# Side-chain replacements in an antibody Fv against a bacterial growth inhibitor

The target was a bacterial growth inhibitor.

Target sequence: MPLTFHPHPGMVLICDFNTGFKAPEMIKRRPVVVISPRPRRTNQLCTIVPLSTTAPNPVEPFHHRMDRRSLPGKLARKETWAKCDMLATVSLERLDRVMVGKEPTGKRIYIAQQVLDEDFEAIRRGVMIALGVINPA

Starting Fv, with heavy (H:) and light (L:) chains each numbered sequentially: VH: QITLKESGPTLVKPTQTLTLTCTFSGFDFDTDIAYISWIRQPPGKALEWLASIDWDDDKENNPSLKSRLTVTKDTSKNQVVLTMTNMDPVDTATYYCARGSYVSANILIMGVWGQGTLVTVSS VL: DIQMTQSPSSLSTSVGDRVTITCRASQGIYYFLAWYQQKPGKAPKLLIYAASNLHSGVASRFSGSGSGTDFTFTISSLQPEDVATYFCQQDMSYPFTFGQGTKLEIK

Modelled complex:
């Protein structure tokens, strides 16, 4: 279901990486966290950090283990990592909301849950580390 | 009105493969964002979660039994099937299927259970 | 795996008494906890979800509280039909795990 709005920073969405991405880049439909602010004039782009249930080995300073409460639906049921070095700017056309249920009427329920502030801050810090803007502690 | 019913053999010999079917009604598995779990309970003991399959065909197996378990669905027949290989007397238990659903963003409930079927593994 | 430890393992009390059962998780599970009732020969029945929310159709004498690792289930005034075994279950991480149960009887 395509988005009808420009995503807010901290939102968890599903991103389609299938077209134009090549391993070891992210290459499947994956959950992501939006990290870019909403522009005053929409440009149909946002910057995201992918989430993965594959634990990094080794864990690097730009990896962040997510709080389960930040994650919607079945994503909350597995240890999930933000891989902040794999940030990308993508078209809004690649993004979908997470579907979490259905009303008794048959209408699909979508959610655009925002991560907890602590997770968002940790992800932004991970990105700055990955870009060499700040040093790991 | 959502209902689930387990069916399959009640007696299995050691080493045989168990196949159990959960037949459901009152919801559409694919469109209702449903989640079916298999749970067993040995006589007088705690419940043990075995496996789950969701509307999106994502599957989870209990790691202690992972190589023995297969869960599949046939939504045209309103069925979910559990296969468990190499049965042993310790696998004697009542086997339940249960329907899970999300009541909010990340809150899951297992609100509807089948009646259960006792499977005895014995020579 | 997350272990769920219930206390007490059995309890005998009188109709009208307040019943309290506790459940402890081996690691933090936030609010990802459910309570079930099971009568002999029957399937479990969901009573409480997300630690404190009463499932639809469940009597208001049942309640739950707690978060993190320590959780409490309460029956405010025990009724004869409440004779059962009660289980907690975590649903934060696979494998989902259950407590060993508390058998509740009437004196």
């Amino acid at each position: 279901m395509p988005l009808t709005f420009h995503p807010h920073p901290g939102m968890v969405l599903i991103c389609d990486f299938n077209t134009g991405f090549k391993a070891p880049e992210m290459i499947k439909r994956r959950p992501v966290v939006v990290i870019s602010p909403r522009p005053r004039r929409t440009n149909q782009l946002c910057t995201i950090v992918p989430l993965s249930t594959t634990a990094p080995n080794p864990v690097e300073p730009f990896h962040h283990r997510m709080d389960r409460r930040s994650l919607p639906g079945k994503l909350a049921r597995k240890e999930t990592w933000a891989k902040c070095d794999m940030l990308a700017t993508v078209s809004l056309e690649r993004l979908d909301r997470v579907m979490v249920g259905k009303e008794p009427t048959g209408k699909r329920i979508y959610i655009a849950q925002q991560v907890l502030d602590e997770d968002f801050e940790a992800i932004r810090r991970g990105v700055m580390i990955a870009l060499g803007v700040i040093n790991p502690a | 009105q959502i209902t689930l019913k387990e069916s399959g053999p009640t007696l299995v010999k050691p080493t045989q493969t168990l196949t159990l079917t959960c037949t459901f009604s009152g919801f559409d598995f694919d469109t209702d964002i449903a989640y079916i779990s298999w749970i067993r309970q040995p006589p007088g003991k705690a419940l043990e979660w075995l496996a789950s399959i969701d509307w999106d065909d994502d599957k989870e197996n209990n790691p202690s039994l992972k190589s023995r378990l297969t869960v599949t669905k046939d939504t045209s027949k309103n069925q979910v099937v559990l296969t468990m290989t190499n049965m042993d007397p310790v696998d004697t238990a009542t086997y339940y299927c249960a329907r899970g659903s999300y009541v909010s963003a990340n809150i899951l409930i297992m609100g509807v259970w089948g009646q259960g079927t006792l499977v005895t593994v014995s020579s | 795996d997350i272990q769920m430890t219930q206390s007490p393992s059995s309890l005998s009390t009188s109709v009208g008494d307040r019943v309290t059962i506790t459940c402890r998780a081996s690691q933090g599970i936030y609010y990802f906890l459910a309570w079930y009732q099971q009568k002999p020969g029957k399937a479990p029945k969901l009573l409480i979800y997300a630690a404190s929310n009463l499932h639809s159709g469940v009597a208001s004498r049942f309640s739950g509280s707690g978060s993190g690792t320590d959780f409490t289930f309460t029956i405010s005034s025990l009724q004869p039909e409440d004779v059962a075994t009660y289980f907690c279950q975590q649903d934060m991480s696979y494998p989902f795990t259950f407590g060993q149960g508390t058998k509740l009887e009437i004196k």

All structures and binding outcomes were computed rather than measured.

## H:G100M + H:S101T + L:M92G

In the starting Fv, the first reference, L:Met92 lay against target Arg68 and hydrogen-bonded to it through its backbone (unprefixed residues are the target's). H:Gly100 and H:Ser101 had no stable target contact. When all three were replaced, predicted binding fell sharply. The candidate could not be placed reliably, leaving the cause unresolved.

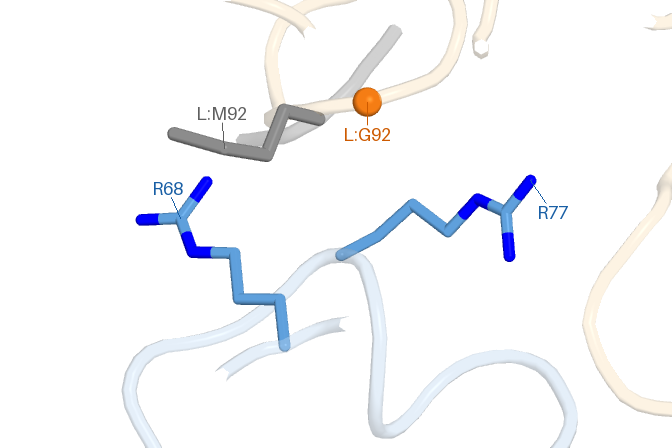
L:M92G beside Arg68 and Arg77, with the old side chain gray, the new one orange and target residues blue. Here and below, any dashes link polar atoms that lie close in one sampled model; only those that persist from model to model count as bonds in the text.

## H:Y102E

H:Tyr102, in CDR-H3, rested on Gly73 and hydrogen-bonded to the Lys74 backbone. Predicted binding after H:Y102E was much weaker, and no dependable complex emerged. Glutamate probably could not reproduce tyrosine's fit against the backbone, despite the nearby positive charge.

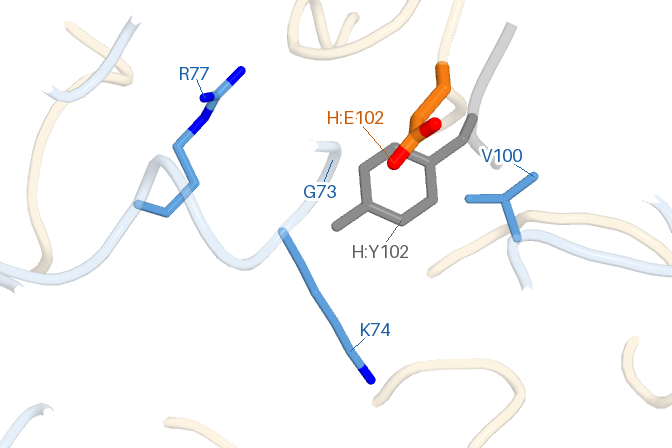
H:Y102E with Gly73, Lys74, Arg77 and Val100.

## H:E60Q

H:Glu60, in CDR-H2, formed a salt bridge with Lys78. The prediction flagged H:E60Q as possibly neutral for affinity, and the reference was kept. Glutamine only grazed Lys78, suggesting that the bridge contributed little.

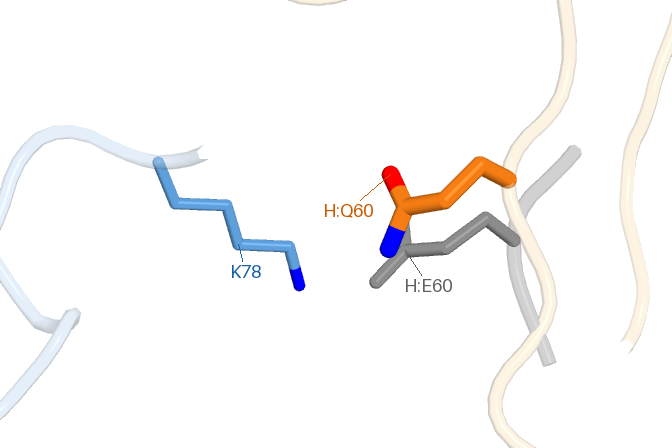
H:E60Q beside Lys78.

## L:Y94Q

L:Tyr94, in CDR-L3, lay against the helical residue Arg77. With glutamine there, predicted binding dropped steeply, and the binding geometry was uncertain. Aromatic rings offer arginine a broad surface, which flexible glutamine probably could not supply.

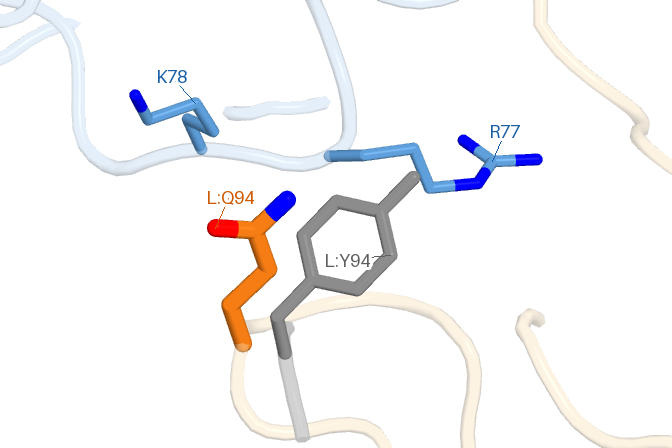
L:Y94Q with Arg77 and Lys78.

## L:Y30F + L:Y31L + L:F96L

In CDR-L1, L:Tyr30 covered Asp67, Arg68 and Arg69, and L:Tyr31 touched Arg69. L:Phe96, in CDR-L3, met Arg77. Modelled binding after these replacements was weaker.

L:Phe30 lost Arg68 and L:Leu31 made no lasting contact, whereas L:Leu96 still reached Arg77. Heavy-chain contacts also shifted, with H:Asp58 trading Lys74 for Lys78 and H:Asn106 leaving Leu71 and Pro72. Reduced aromatic cover of the arginines was a plausible cause, although no replacement was isolated.

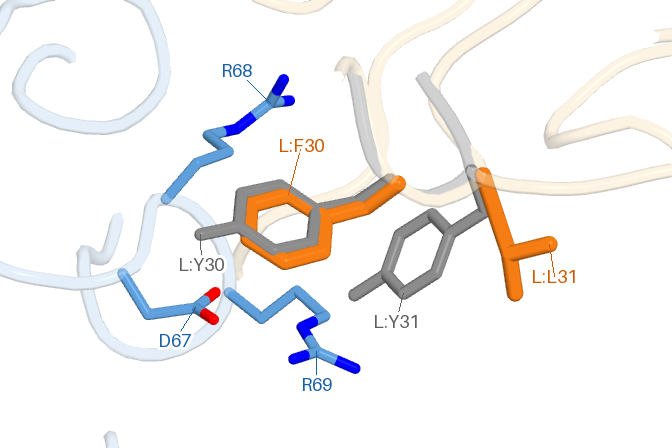
L:Y30F + L:Y31L near Asp67, Arg68 and Arg69, with the old binder laid onto the new pose.

## H:E60W + L:M92Q + L:S93Y

H:Glu60 paired with Lys78, while L:Met92 and L:Ser93 both hydrogen-bonded to Arg68. The prediction flagged a possible large affinity loss and gave no trustworthy pose. Because removing the H:Glu60 charge had been tolerated, added bulk or disruption around Arg68 seemed likelier causes.

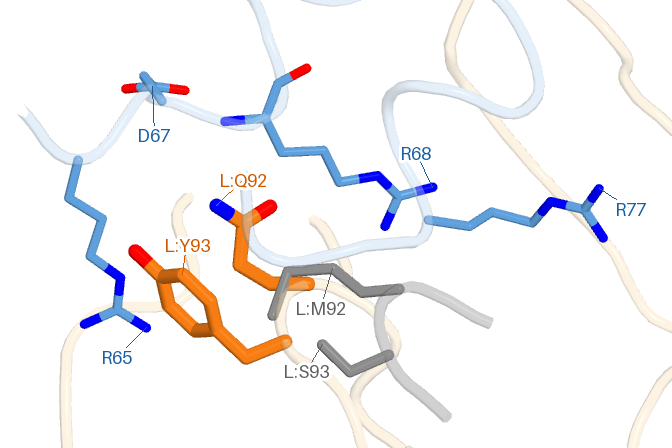
L:M92Q + L:S93Y with Arg65, Asp67, Arg68 and Arg77.

## H:Y102V + H:L108W + L:F32Y

H:Tyr102 contacted Gly73 and Lys74, H:Leu108 brushed Arg77, and L:Phe32 lay against Arg68 and Arg77. When these were replaced, expected binding went down sharply. No reliable structure was available to distinguish loss of the tyrosine from crowding near Arg77.

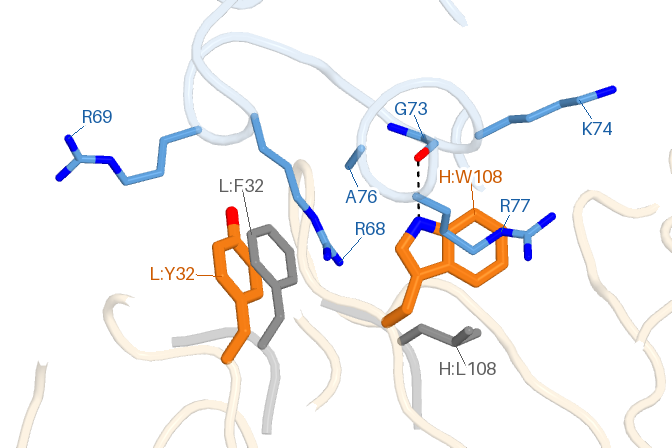
L:F32Y + H:L108W with Arg68, Ala76, Arg77 and their neighbours.

## H:D54L + H:D56S + H:L108F

H:Asp54 and H:Asp56, in CDR-H2, both formed salt bridges with Lys74, while H:Leu108 scarcely reached Arg77. Predicted binding afterwards was far weaker, with no settled pose. Removing two carboxylates may have left Lys74 poorly compensated, although the phenylalanine could also have interfered.

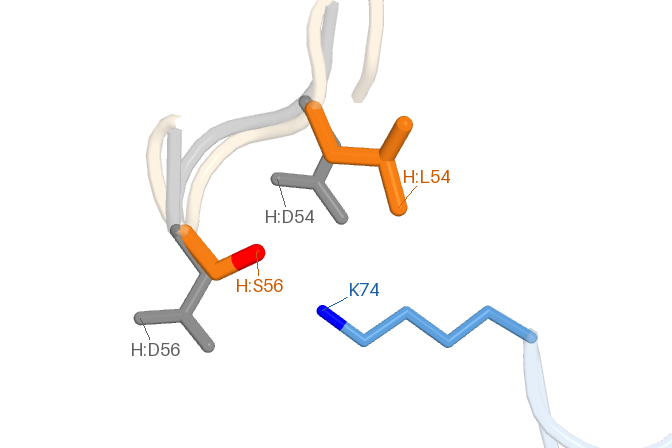
H:D54L + H:D56S around Lys74, with the candidate laid onto the reference pose.

## H:I33Y

H:Ile33, in CDR-H1, lay along Met99, Val100 and Gly101, where a target loop entered a strand. H:I33Y was flagged for a predicted affinity gain, and this candidate became the reference.

The tyrosine contacted Met99, Gly101 and Lys102. Its flat ring probably suited the backbone left accessible by glycine. Elsewhere, L:Phe32 gained Ala76, and H:Tyr102 exchanged its hydrogen bond to Lys74 for packing.

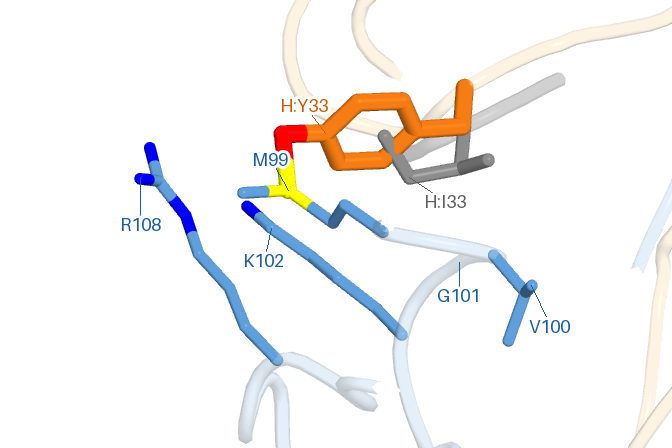
H:I33Y with Met99, Val100, Gly101, Lys102 and Arg108.

## L:S93G

L:Ser93 hydrogen-bonded to Arg68. With glycine in its place, predicted binding went down. L:Gly93 only skimmed Arg68 and Arg77, so the lost hydrogen bond, perhaps with a looser CDR-L3, was the likely cost.

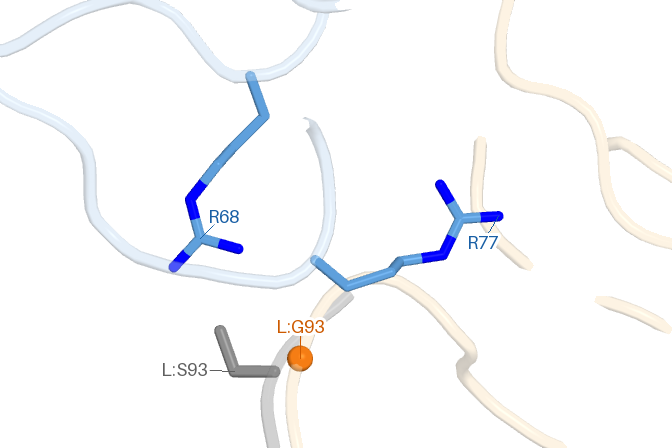
L:S93G beside Arg68 and Arg77.

## H:Y33F + H:Y102F + L:M92S

H:Tyr33 touched Met99, Gly101 and Lys102, H:Tyr102 met Gly73 and Lys74, and L:Met92 engaged Arg68. Computed binding after the replacements was much weaker, and placement was unreliable. Both rings remained, pointing to the missing hydroxyls, the shorter light-chain residue, or both.

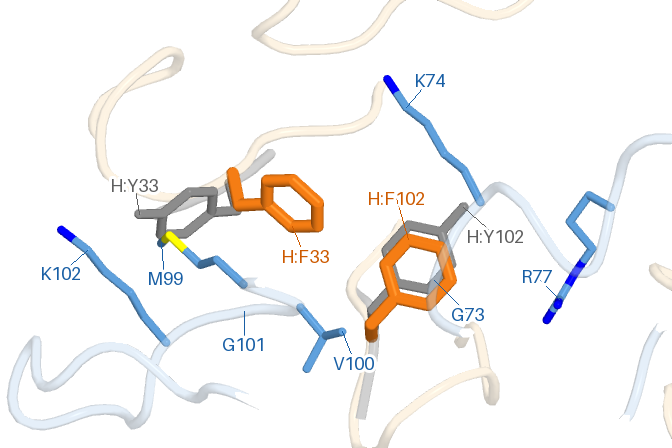
H:Y33F + H:Y102F with Gly73, Lys74, Arg77 and Met99 through Lys102.

## H:E60Q + L:F32Q + L:M92Y

H:Glu60 paired with Lys78, L:Phe32 covered Arg68, Ala76 and Arg77, and L:Met92 adjoined Arg68. The candidate was flagged for a large predicted affinity loss and lacked a credible pose. H:E60Q alone had changed little, which implicated one or both light-chain replacements.

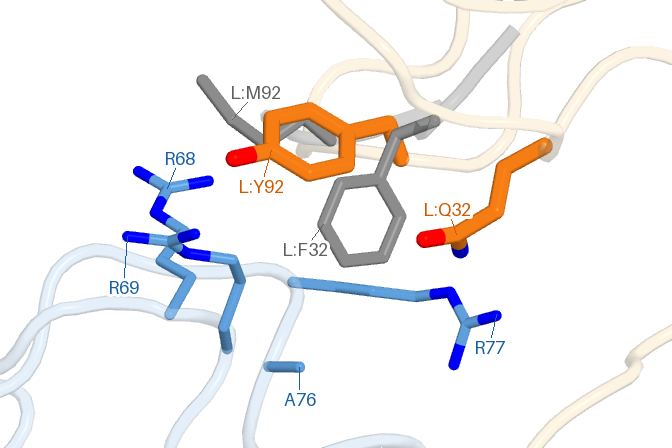
L:F32Q + L:M92Y with Arg68, Arg69, Ala76 and Arg77.

## H:Y33Q + H:D54Q + H:Y102E

H:Tyr33 and H:Tyr102 covered the surfaces around Gly101 and Gly73, respectively, and H:Asp54 paired with Lys74. When all three were replaced, predicted binding fell steeply, without a well-defined complex. H:Y102E had been damaging alone and may have been sufficient here.

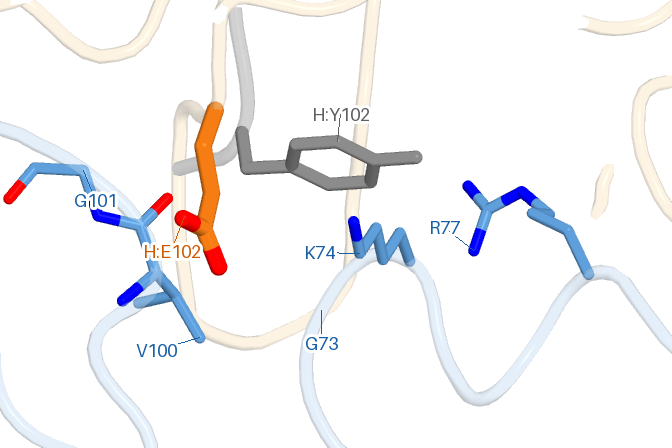
H:Y102E near Gly73, Lys74 and Arg77, with the candidate laid onto the reference pose.

## H:T31L + H:D56E + L:M92G

The H:Thr31 backbone hydrogen-bonded to Lys102, H:Asp56 paired with Lys74, and L:Met92 held Arg68. Modelled binding after these replacements was far weaker.

H:Glu56 preserved the salt bridge, but H:Leu31 hardly reached Lys102. L:Gly92 kept the backbone bond to Arg68 without the packing, while H:Trp55 and H:Tyr102 stopped packing against Lys74. Lost nonpolar contact may have outweighed the polar bonds retained.

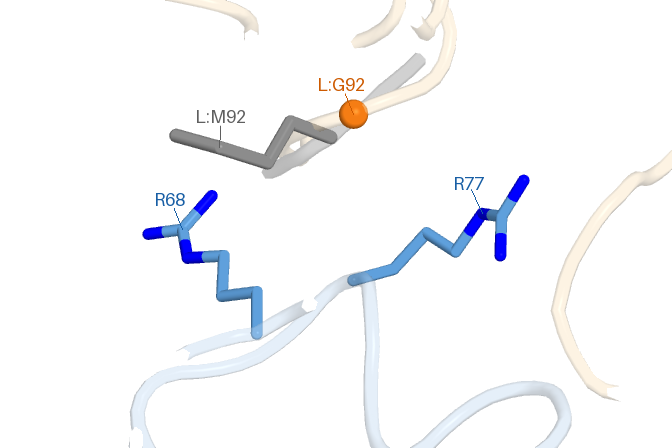
L:M92G with Arg68 and Arg77.

## H:D28S + H:T31L + L:M92G

H:Asp28 had no persistent target contact, whereas H:Thr31 bonded to Lys102 and L:Met92 engaged Arg68. The prediction flagged a possible large affinity loss.

H:Ser28 remained unengaged and both backbone bonds survived, but the same packing on Arg68 and Lys74 disappeared. H:T31L and L:M92G, shared with the preceding candidate, were the likely source, although their effects could not be separated.

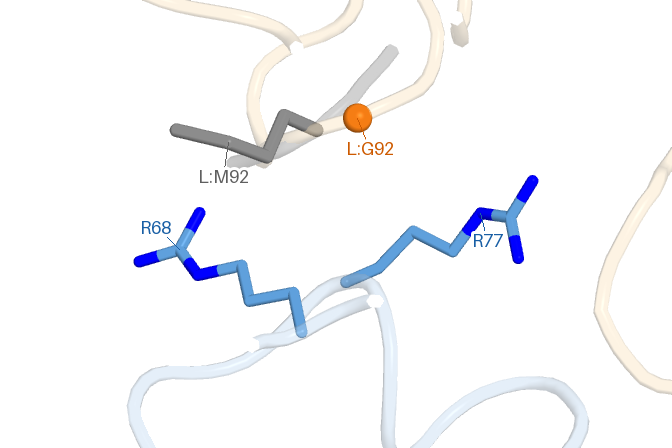
L:M92G next to Arg68 and Arg77.

## H:A105P + H:I107G + L:M92L

In CDR-H3, H:Ala105 shared a backbone hydrogen bond with Gly73, and H:Ile107 grazed Arg77. L:Met92 lay against Arg68. With these replacements, predicted binding went up, and all three entered the reference.

L:Leu92 preserved both the packing and the backbone bond to Arg68. H:Pro105 had no consistent contact and H:Gly107 remained marginal, but H:Tyr102 gained Arg77 and Val100. Proline and glycine may have reshaped the loop, since the replaced residues' own contacts did not explain the gain.

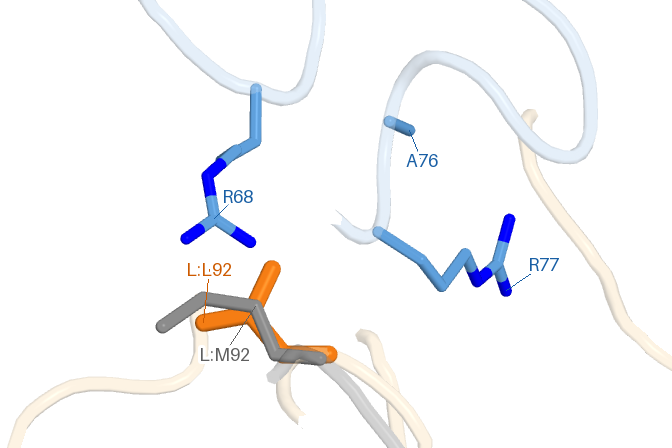
L:M92L with Arg68, Ala76 and Arg77.

## H:Y35E + H:D58K + H:S101T

H:Asp58 formed a salt bridge with Lys74, while H:Tyr35 and H:Ser101 made no stable target contact. Predicted binding after the replacements was stronger, and the candidate became the reference.

H:Glu35 formed a new bridge to Lys74 from CDR-H1. H:Lys58 only brushed that lysine, H:Asp56 lost its bridge, and H:Thr101 stayed unengaged. H:Asn106 gained contact with Gly73 and Ala76. The placement of acids around Lys74 may have mattered more than their abundance, although no replacement was tested alone.

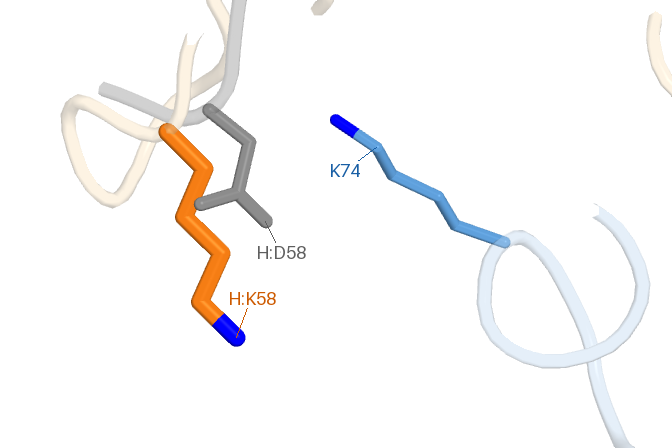
H:D58K beside Lys74.

## The final design and what the target favored

The last reference was the best design overall, with a confidently modelled interface and far better predicted binding than the start. It carried H:I33Y + H:Y35E + H:D58K + H:S101T + H:A105P + H:I107G + L:M92L.

Final sequence: VH: QITLKESGPTLVKPTQTLTLTCTFSGFDFDTDYAEISWIRQPPGKALEWLASIDWDDKKENNPSLKSRLTVTKDTSKNQVVLTMTNMDPVDTATYYCARGTYVSPNGLIMGVWGQGTLVTVSS VL: DIQMTQSPSSLSTSVGDRVTITCRASQGIYYFLAWYQQKPGKAPKLLIYAASNLHSGVASRFSGSGSGTDFTFTISSLQPEDVATYFCQQDLSYPFTFGQGTKLEIK

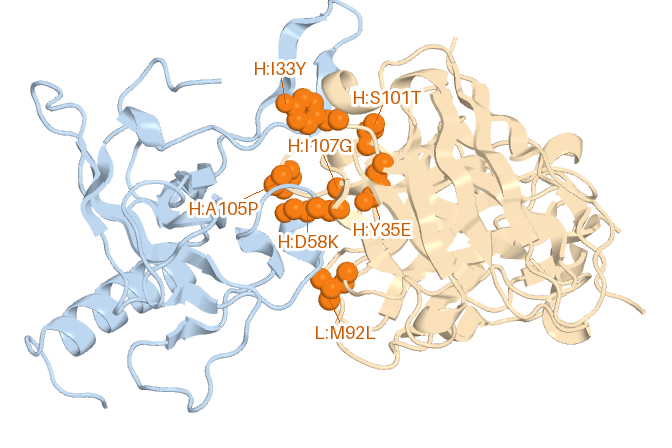
The final complex, with the target pale blue, the binder pale orange and side chains differing from the start as orange spheres.

The predictions favored aromatic cover of this basic surface. Single replacements supported H:Tyr33 over Gly101, H:Tyr102 against Gly73 and Lys74, and L:Tyr94 against Arg77, along with a hydrogen bond from L:Ser93 to Arg68. Combined replacements pointed less directly to keeping the rings of L:Tyr30, L:Tyr31, L:Phe32 and L:Phe96 around the arginines, a nonpolar side chain such as L:Leu92 on Arg68, and the acids H:Glu35 and H:Asp54 at Lys74.

The predictions disfavored exchanging interface rings for flexible polar side chains, and every candidate with glycine at L:92 or L:93 fared worse. Charge alone was a poor guide, since the bridge to Lys78 appeared dispensable and glutamate could not stand in for H:Tyr102.